Design review of a nanobody against a Leptotrichia HTH cro/C1-type domain-containing protein

The nanobody covers a largely hydrophobic surface on its target, an HTH cro/C1-type domain-containing protein from Leptotrichia. Leucine, isoleucine and methionine side chains project from helices there, with a lysine among them, a phenylalanine near the C-terminus and a more polar loop along one edge. The structures and outcomes described here all come from a model that predicts structure, and none has been measured.

Target sequence: MMNLRKLKGKIIEKGYTAGQLAKKIGIGNTSMSYKMNQHKPFNLFEMKKIIELLDLSSEEIMNIFFS

Starting nanobody: DVQLVESGGGLVQAGGSLRVSCAASGRTFSILLVGWFRQAPGKEREFVAAIAVIDGTTYYADSVKGRFTISRDSAKNTVYLQMNSLKPEDTAVYYCAAITTVYDDDTGREYNRAYWGQGTQVTVSS

Computed backbone of the complex, before any changes:
Amino acid sequence: MMNLRKLKGKIIEKGYTAGQLAKKIGIGNTSMSYKMNQHKPFNLFEMKKIIELLDLSSEEIMNIFFS
Amino acid sequence: DVQLVESGGGLVQAGGSLRVSCAASGRTFSILLVGWFRQAPGKEREFVAAIAVIDGTTYYADSVKGRFTISRDSAKNTVYLQMNSLKPEDTAVYYCAAITTVYDDDTGREYNRAYWGQGTQVTVSS
């Protein structure tokens, strides 16, 4: 299960809202809300964009996605 | 839904090399990322390396960069970790994990889930 709590924390740390991040990765606010609440999965492209935009370290990638 | 089995662990002298394997079975088409983790006695599990299945993008922990190489043989649904220049500090149980997309028949929802292997012991003697 993805660690969405850590993901939310990292979004805030980098100065984004979830909606701003959604816009940058190319999805709507409703879709982002579903994904951040475990109702929809992130696909690989979205995961890679999240990694890029949040400048995640290798350890953060694994702690968020491999929880 | 997805089963992972590690193999290839063993005893090796410092400076040596070893390759561990992670064979996937089940709904392997659902796998997005495969990663390697390790846990030494009395320590927290730590990230080692990961590979994105579709395009082969790799990620490495700083402690193993330049020494370890992760790769994938899609025909065998197997991910490898080639470990070179091994140090006693690399001694650990090595686990693979896969991030997948799953469909829950009961709720009708799709979500991301990780599956973990049982681990394989790597011991590096001085």
């Amino acid at each position: 299960m993805m660690n969405l709590r850590k993901l939310k924390g990292k979004i805030i740390e980098k100065g984004y809202t979830a909606g701003q991040l959604a816009k940058k990765i190319g999805i709507g606010n409703t879709s982002m809300s579903y994904k951040m609440n475990q109702h929809k999965p992130f696909n690989l492209f979205e995961m890679k964009k999240i990694i890029e935009l949040l400048d995640l370290s290798s350890e953060e990638i694994m702690n968020i996605f491999f929880s | 839904d997805v089963q992972l089995v590690e193999s290839g662990g063993g005893l090796v002298q410092a400076g040596g090399s070893l390759r561990v394997s992670c064979a996937a079975s089940g709904r392997t088409f659902s796998i997005l990322l495969v990663g390697w983790f390790r846990q030494a006695p009395g320590k927290e599990r730590e990230f080692v390396a990961a590979i994105a299945v579709i395009d082969g993008t790799t990620y490495y922990a700083d402690s193993v960069k330049g020494r370890f190489t992760i790769s994938r043989d899609s025909a065998k649904n197997t991910v490898y970790l080639q470990m070179n220049s091994l140090k006693p500090e690399d001694t650990a149980v090595y686990y693979c994990a896969a991030i997948t997309t799953v469909y829950d028949d009961d709720t009708g929802r799709e979500y991301n889930r990780a599956y973990w292997g049982q681990g394989t012991q790597v011991t590096v003697s001085s």

Residues are numbered sequentially along each chain, not by an antibody scheme. At the start, binder Leu33, Phe37, Ala97, Ile99, Ala114 and Trp116 gather around target Phe66. CDR2 lies against target Leu44, Lys48 and Ile51, while CDR3 follows the target loop from His39 to Phe42. Each variant is made from and compared with the parent, the best design up to that point, and all substitutions are in the binder.

Gly35→His in CDR1 with Arg109→His in CDR3 greatly reduces predicted binding. In the parent, Gly35 grazes target Phe66, and Arg109 lies against target His39 and hydrogen-bonds to it. Losing that hold on the loop may matter, but the model cannot place the variant reliably, and neither substitution is kept.

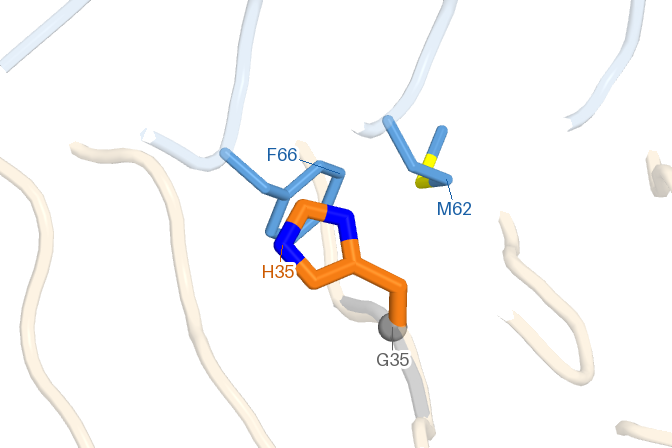
Gly35→His laid onto the parent's pose near target Met62 and Phe66, with the old side chain gray, the new one orange and target residues blue. In every panel, a dashed line is a polar contact in that particular model; the text goes by what most predictions agree on, which may be fewer bonds.

Thr101→Leu and Ala114→Val, both in CDR3, leave predicted binding essentially unchanged. The larger side chains meet the same partners, target Pro41 and Phe66 respectively, while some nearby contacts lapse, including the backbone hydrogen bond from binder Glu110 to target Lys40. The added hydrophobic bulk brings no evident net gain, and the parent stays.

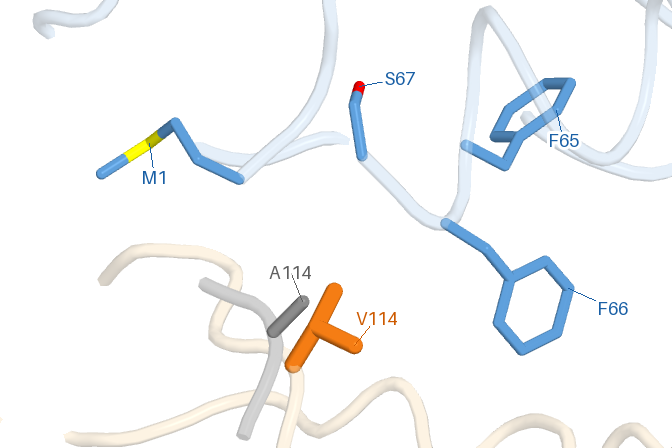
Ala114→Val beside target Met1, Phe65, Phe66 and Ser67.

With Ala50→Leu in CDR2 and Ala97→Leu in CDR3, the nanobody is far less likely to bind, by the model. Ala50 has no consistent partner in the parent, whereas Ala97 sits against target Phe66. Leucine may overfill either space, although there is no dependable complex in which to check. Both alanines remain.

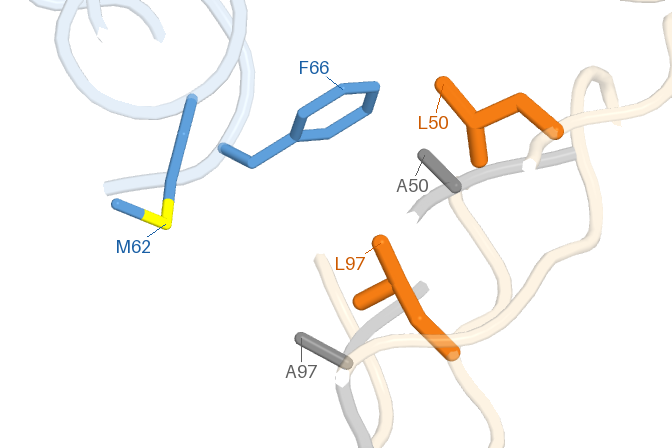
Ala97→Leu and Ala50→Leu with target Met62 and Phe66.

The CDR3 pair Ala98→Pro and Ala114→Gly is predicted to diminish binding sharply and is dropped. Both alanines touch target Phe66 in the parent, Ala98 only lightly, and the variant's placement is uncertain. Proline restricts a backbone and glycine loosens it, so either could disturb the shape of CDR3.

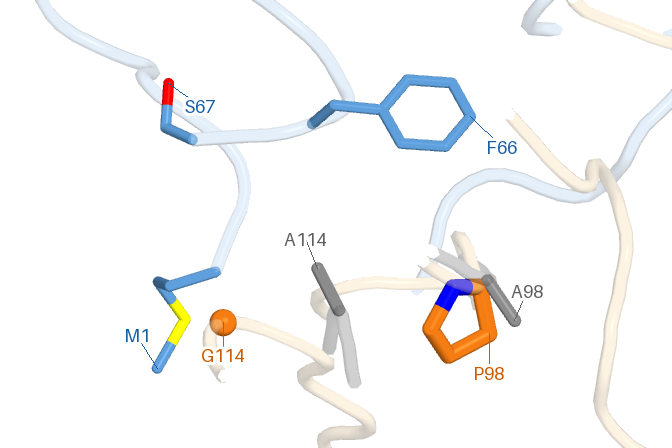
Ala114→Gly and Ala98→Pro laid onto the parent's pose near target Met1, Phe66 and Ser67.

Predicted binding is also much reduced by Asp55→Val in CDR2 with Asn112→Lys in CDR3. In the parent, binder Asp55 forms a salt bridge with target Lys48. Binder Asn112 nestles among target Met2, Pro41 and Met47 and hydrogen-bonds to the backbone of target Phe42, a niche that may suit a long, charged lysine poorly. The variant yields no credible complex and is set aside.

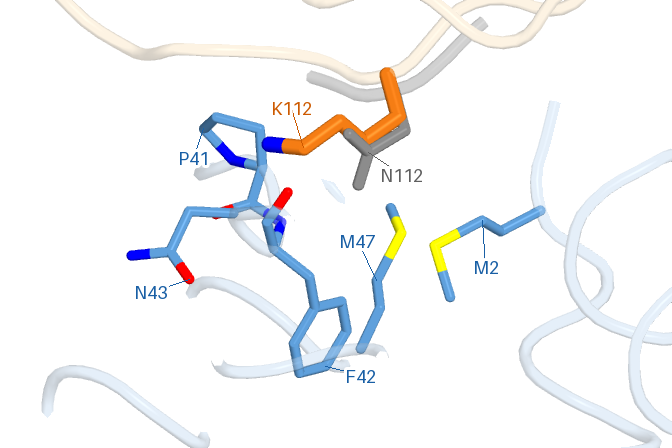
Asn112→Lys laid onto the parent's pose among target Met2, Pro41, Phe42, Asn43 and Met47.

Glu110→His and Asn112→Ile in CDR3 make binding far less likely, by the model, so the parent is retained. Glu110 rests on target Pro41 and bonds backbone to backbone with target Lys40. Histidine could in principle keep that bond, whereas isoleucine has no polar group to replace the amide of Asn112. With the variant's position unresolved, this difference is only a possible explanation.

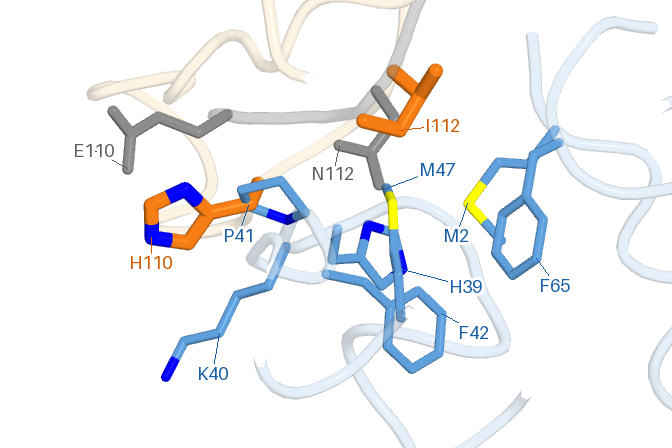
Asn112→Ile and Glu110→His laid onto the parent's pose by target Met2, His39 to Phe42, Met47 and Phe65.

Asp55→Phe in CDR2 with Ile99→Leu in CDR3 leaves predicted binding about level and is not adopted. The phenylalanine trades the salt bridge to target Lys48 for contact with target Leu44 and Phe45, and binder Thr57 loses its hydrogen bond to that lysine. Leu99 keeps the isoleucine's partners, target Met47, Phe65 and Phe66. Hydrophobic contact may be making up for the lost polar bonds.

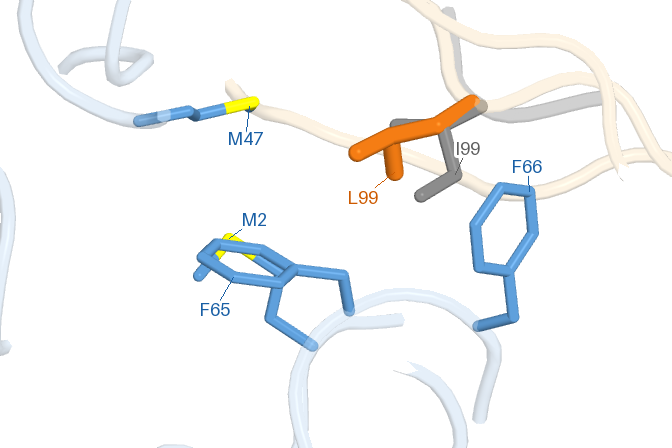
Ile99→Leu among target Met2, Met47, Phe65 and Phe66.

Ala52→Gly in CDR2 with Arg113→Thr in CDR3 is predicted to boost binding, and this variant becomes the parent. Removing the methyl group leaves position 52 only brushing target Leu44. Thr113 hydrogen-bonds to the backbone of target Met1, a residue the arginine hardly touches, and binder Asp55 adds close contact with target Lys48. The new hydrogen bond is a plausible contributor, but the two substitutions cannot be separated here.

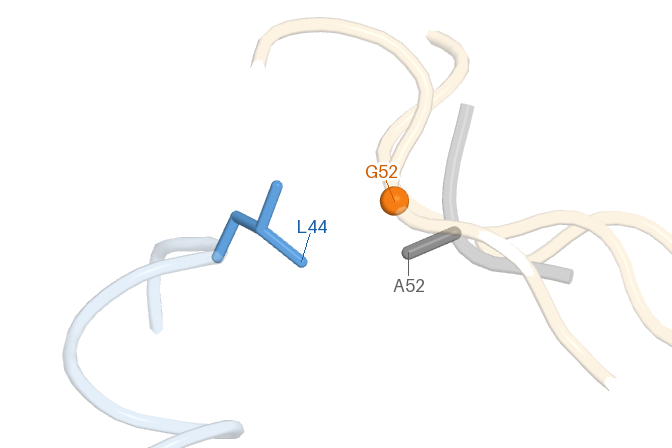
Ala52→Gly next to target Leu44.

With Gly35→His in CDR1 and Tyr59→Ile in CDR2, predicted binding is greatly improved, and both are carried forward. His35 reaches target Met62 and Phe66, where glycine offers almost nothing. Tyr59 rests on target Ile51, while Ile59 also engages target Leu44 and Lys48, suggesting that a branched aliphatic side chain fits this helix well. The nanobody shifts, bringing its Leu33, Arg45 and Glu46 against target Leu44, Met62 and Ser58 respectively. It gives up the salt bridge to target Lys48 and the contact between binder Phe37 and target Phe66. Histidine is thus acceptable at 35 in this setting, which casts suspicion on Arg109→His in the first variant.

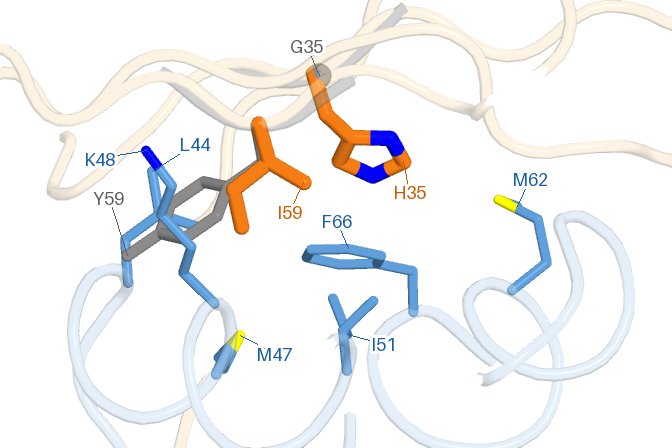
Tyr59→Ile and Gly35→His, with the old binder laid onto the new pose, by target Leu44, Met47, Lys48, Ile51, Met62 and Phe66.

Asp55→Asn in CDR2 and Gly108→Asn in CDR3 strongly reduce predicted binding and are discarded. The original residues only skim target Phe45 and His39 respectively, yet the model finds no convincing arrangement for the variant. The contacts do not explain the loss.

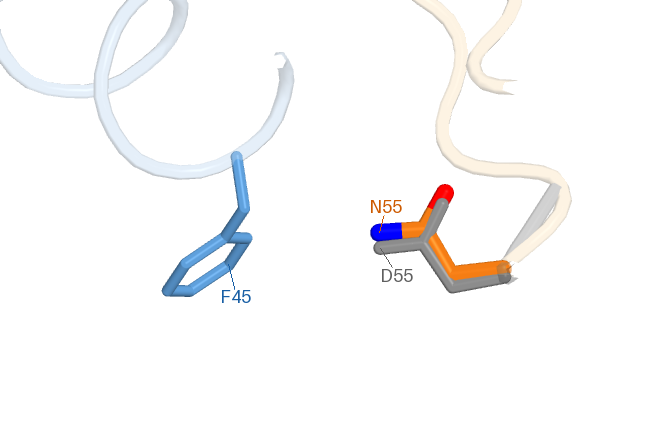
Binder Asp55→Asn laid onto the parent's pose near target Phe45.

A variant carrying Thr57→Asn in CDR2 and Arg109→Val in CDR3 is much less likely to bind, by the model, and the parent stands. Asn57 retains little of the threonine's contact with target Leu44. Val109 still meets target His39 but lacks the arginine's hydrogen bonds to the backbone of target Asn37 and Gln38. That loop seems to favor a long hydrogen-bond donor, though both losses may count.

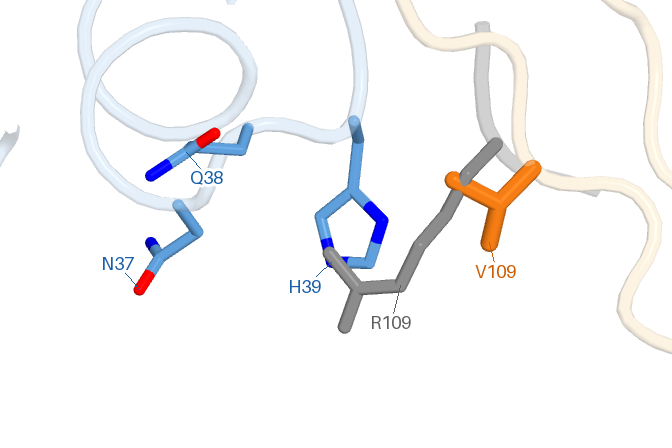
Arg109→Val beside target Asn37, Gln38 and His39.

His35→Gly in CDR1 with Glu110→Phe in CDR3 is predicted to diminish binding severely. Glycine gives up the histidine's contacts with target Met62 and Phe66. Phe110 lies against target His39 and Pro41, but its backbone hydrogen bond moves from target His39 to Gln38, and binder Asn112 loses target Pro41. Either the vacated space or the altered loop pairing could be responsible, and neither substitution is kept.

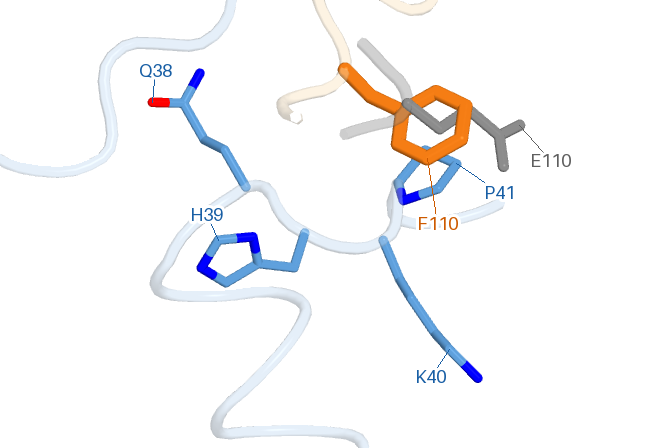
Glu110→Phe along target Gln38, His39, Lys40 and Pro41.

Pairing His35→Gly with Ile54→Ala in CDR2 again leaves predicted binding far below the parent's. Position 54 has no lasting target contact with either side chain, so the histidine is the likelier loss. Binder Phe37 and Ala97 gain contact with target Phe66, but framework Glu46 and Phe47 lose interactions with target Ser58, and Phe47 also with target Met62. His35 may help seat the framework, and it stays, as does Ile54.

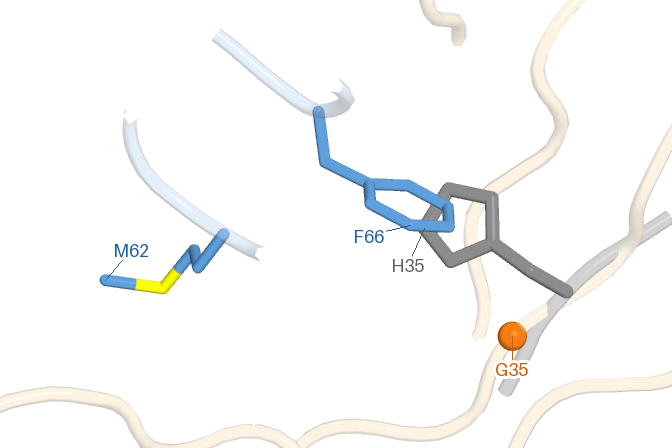
His35→Gly near target Met62 and Phe66.

Leu32→Asn in CDR1 and Ile99→Thr in CDR3 make the nanobody more likely to bind, by the model, giving a new parent. Position 32 has no regular partner before or after, and Thr99 touches target Phe66 more lightly than isoleucine does. Binder Glu110 exchanges target Pro41 for Lys40, and His35 loses target Met62. These contacts do not account for the gain; polar side chains may simply suit positions that are little used in the shifted pose.

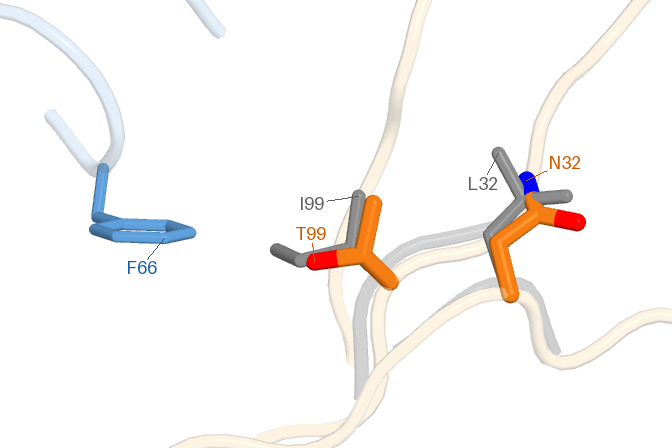
Ile99→Thr and Leu32→Asn with target Phe66.

Ile59→Phe in CDR2 with Glu110→Phe in CDR3 brings a large reduction in predicted binding and is not retained. Phe59 keeps target Lys48 and Ile51 and reaches Ile61, but leaves Leu44 and Met47, and the backbone of binder Thr58 loses its hydrogen bond to target Lys48. Phe110 again moves its backbone bond to target Gln38. An aromatic ring may fit poorly at either site.

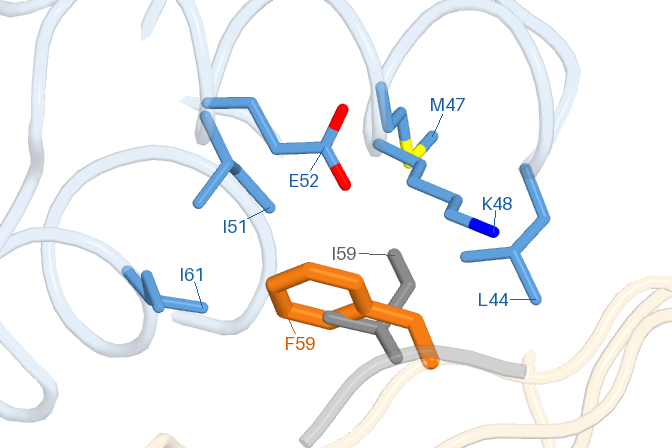
Ile59→Phe among target Leu44, Met47, Lys48, Ile51, Glu52 and Ile61.

His35→Trp in CDR1 and Asn112→Trp in CDR3 are predicted to diminish binding greatly, so the parent continues. Both tryptophans reach target Phe66, with Trp35 adding target Met47 and Trp112 keeping target Pro41. However, binder Leu33 and Phe47 lose target Phe66, and Phe47 also loses target Met62. The large rings appear to displace existing partners.

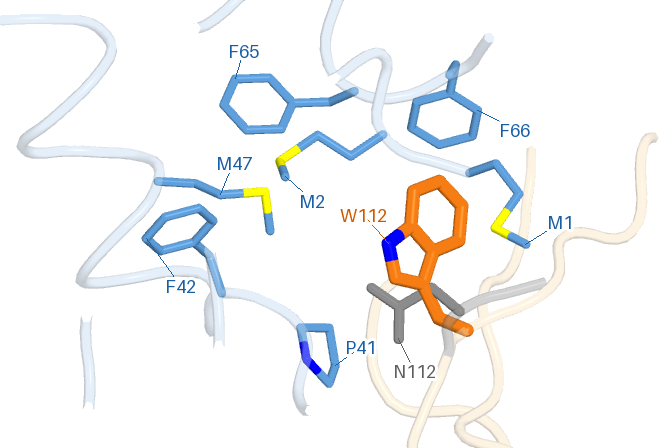
Asn112→Trp among target Met1, Met2, Pro41, Phe42, Met47, Phe65 and Phe66.

Predicted binding is effectively unchanged by Ile51→Met and Gly52→Ala in CDR2, and neither is taken up. Binder position 51 only grazes target Leu44 in both forms, while Ala52 restores fuller contact with it. This suggests that glycine at 52 is not essential to the earlier gain.

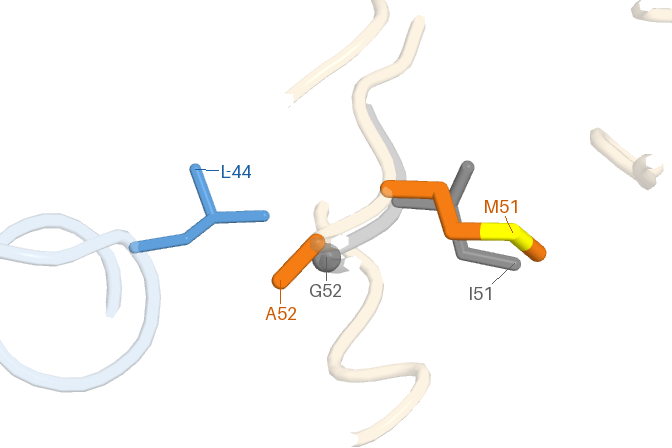
Binder Gly52→Ala and Ile51→Met beside target Leu44.

Gly52→Leu in CDR2 with Arg109→Asn in CDR3 makes binding far less likely, by the model, and leaves the parent in place. No trustworthy complex emerges. Leucine may crowd target Leu44, which glycine just reaches, and asparagine is probably too short to reproduce the arginine's bonds to the backbone of target Asn37 and Gln38.

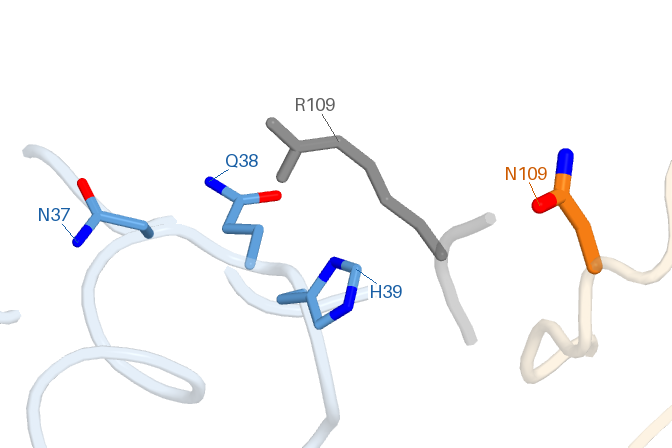
Arg109→Asn laid onto the parent's pose near target Asn37, Gln38 and His39.

The best design overall carries Leu32→Asn, Gly35→His, Ala52→Gly, Tyr59→Ile, Ile99→Thr and Arg113→Thr. Its predicted binding is greatly improved over the start, and its interface is modelled with confidence.

Final nanobody: DVQLVESGGGLVQAGGSLRVSCAASGRTFSINLVHWFRQAPGKEREFVAAIGVIDGTTIYADSVKGRFTISRDSAKNTVYLQMNSLKPEDTAVYYCAATTTVYDDDTGREYNTAYWGQGTQVTVSS

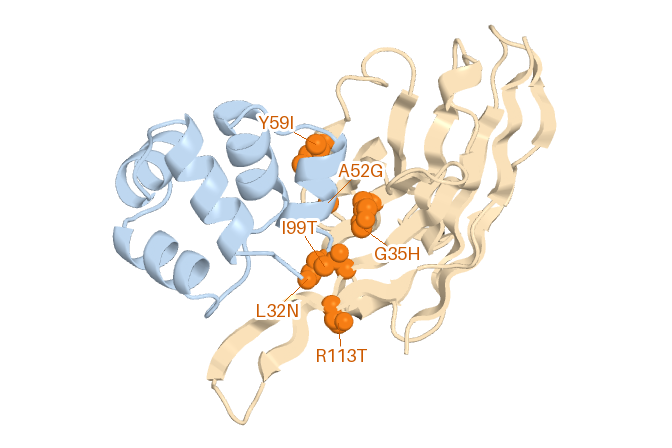
The whole final complex, with the target pale blue, the binder pale orange and side chains that differ from the start as orange spheres.

For this target, the predictions favor close hydrophobic coverage without excess bulk. On the helix bearing target Leu44, Met47, Lys48 and Ile51, they favor a branched aliphatic residue at binder position 59, supported by Leu33, Ala50, Thr57 and the backbone of Thr58, with glycine or alanine at 52. At target Phe66 they favor a medium-sized ring, His35, alongside binder Leu33 and Phe47. The framework carries much of the interface, with Phe37, Arg45, Glu46 and Phe47 together covering target Ser58, Ile61 and Met62. Binder Asp62 lies near the like-charged target Asp55, a possible repulsion that remains untested.

Along the target's polar loop, the predictions favor the long hydrogen-bond donor Arg109, the backbone pairing of Glu110 with target His39, and the compact Asn112 against target Pro41. Polar residues are accepted at binder positions 32 and 99, and the salt bridge to target Lys48 appears dispensable. The predictions argue against replacing Arg109, Glu110 or Asn112, against glycine or tryptophan at 35 in the shifted pose, and against aromatic rings at 59. Because every variant carries a pair of substitutions, each of these single-position preferences remains an inference.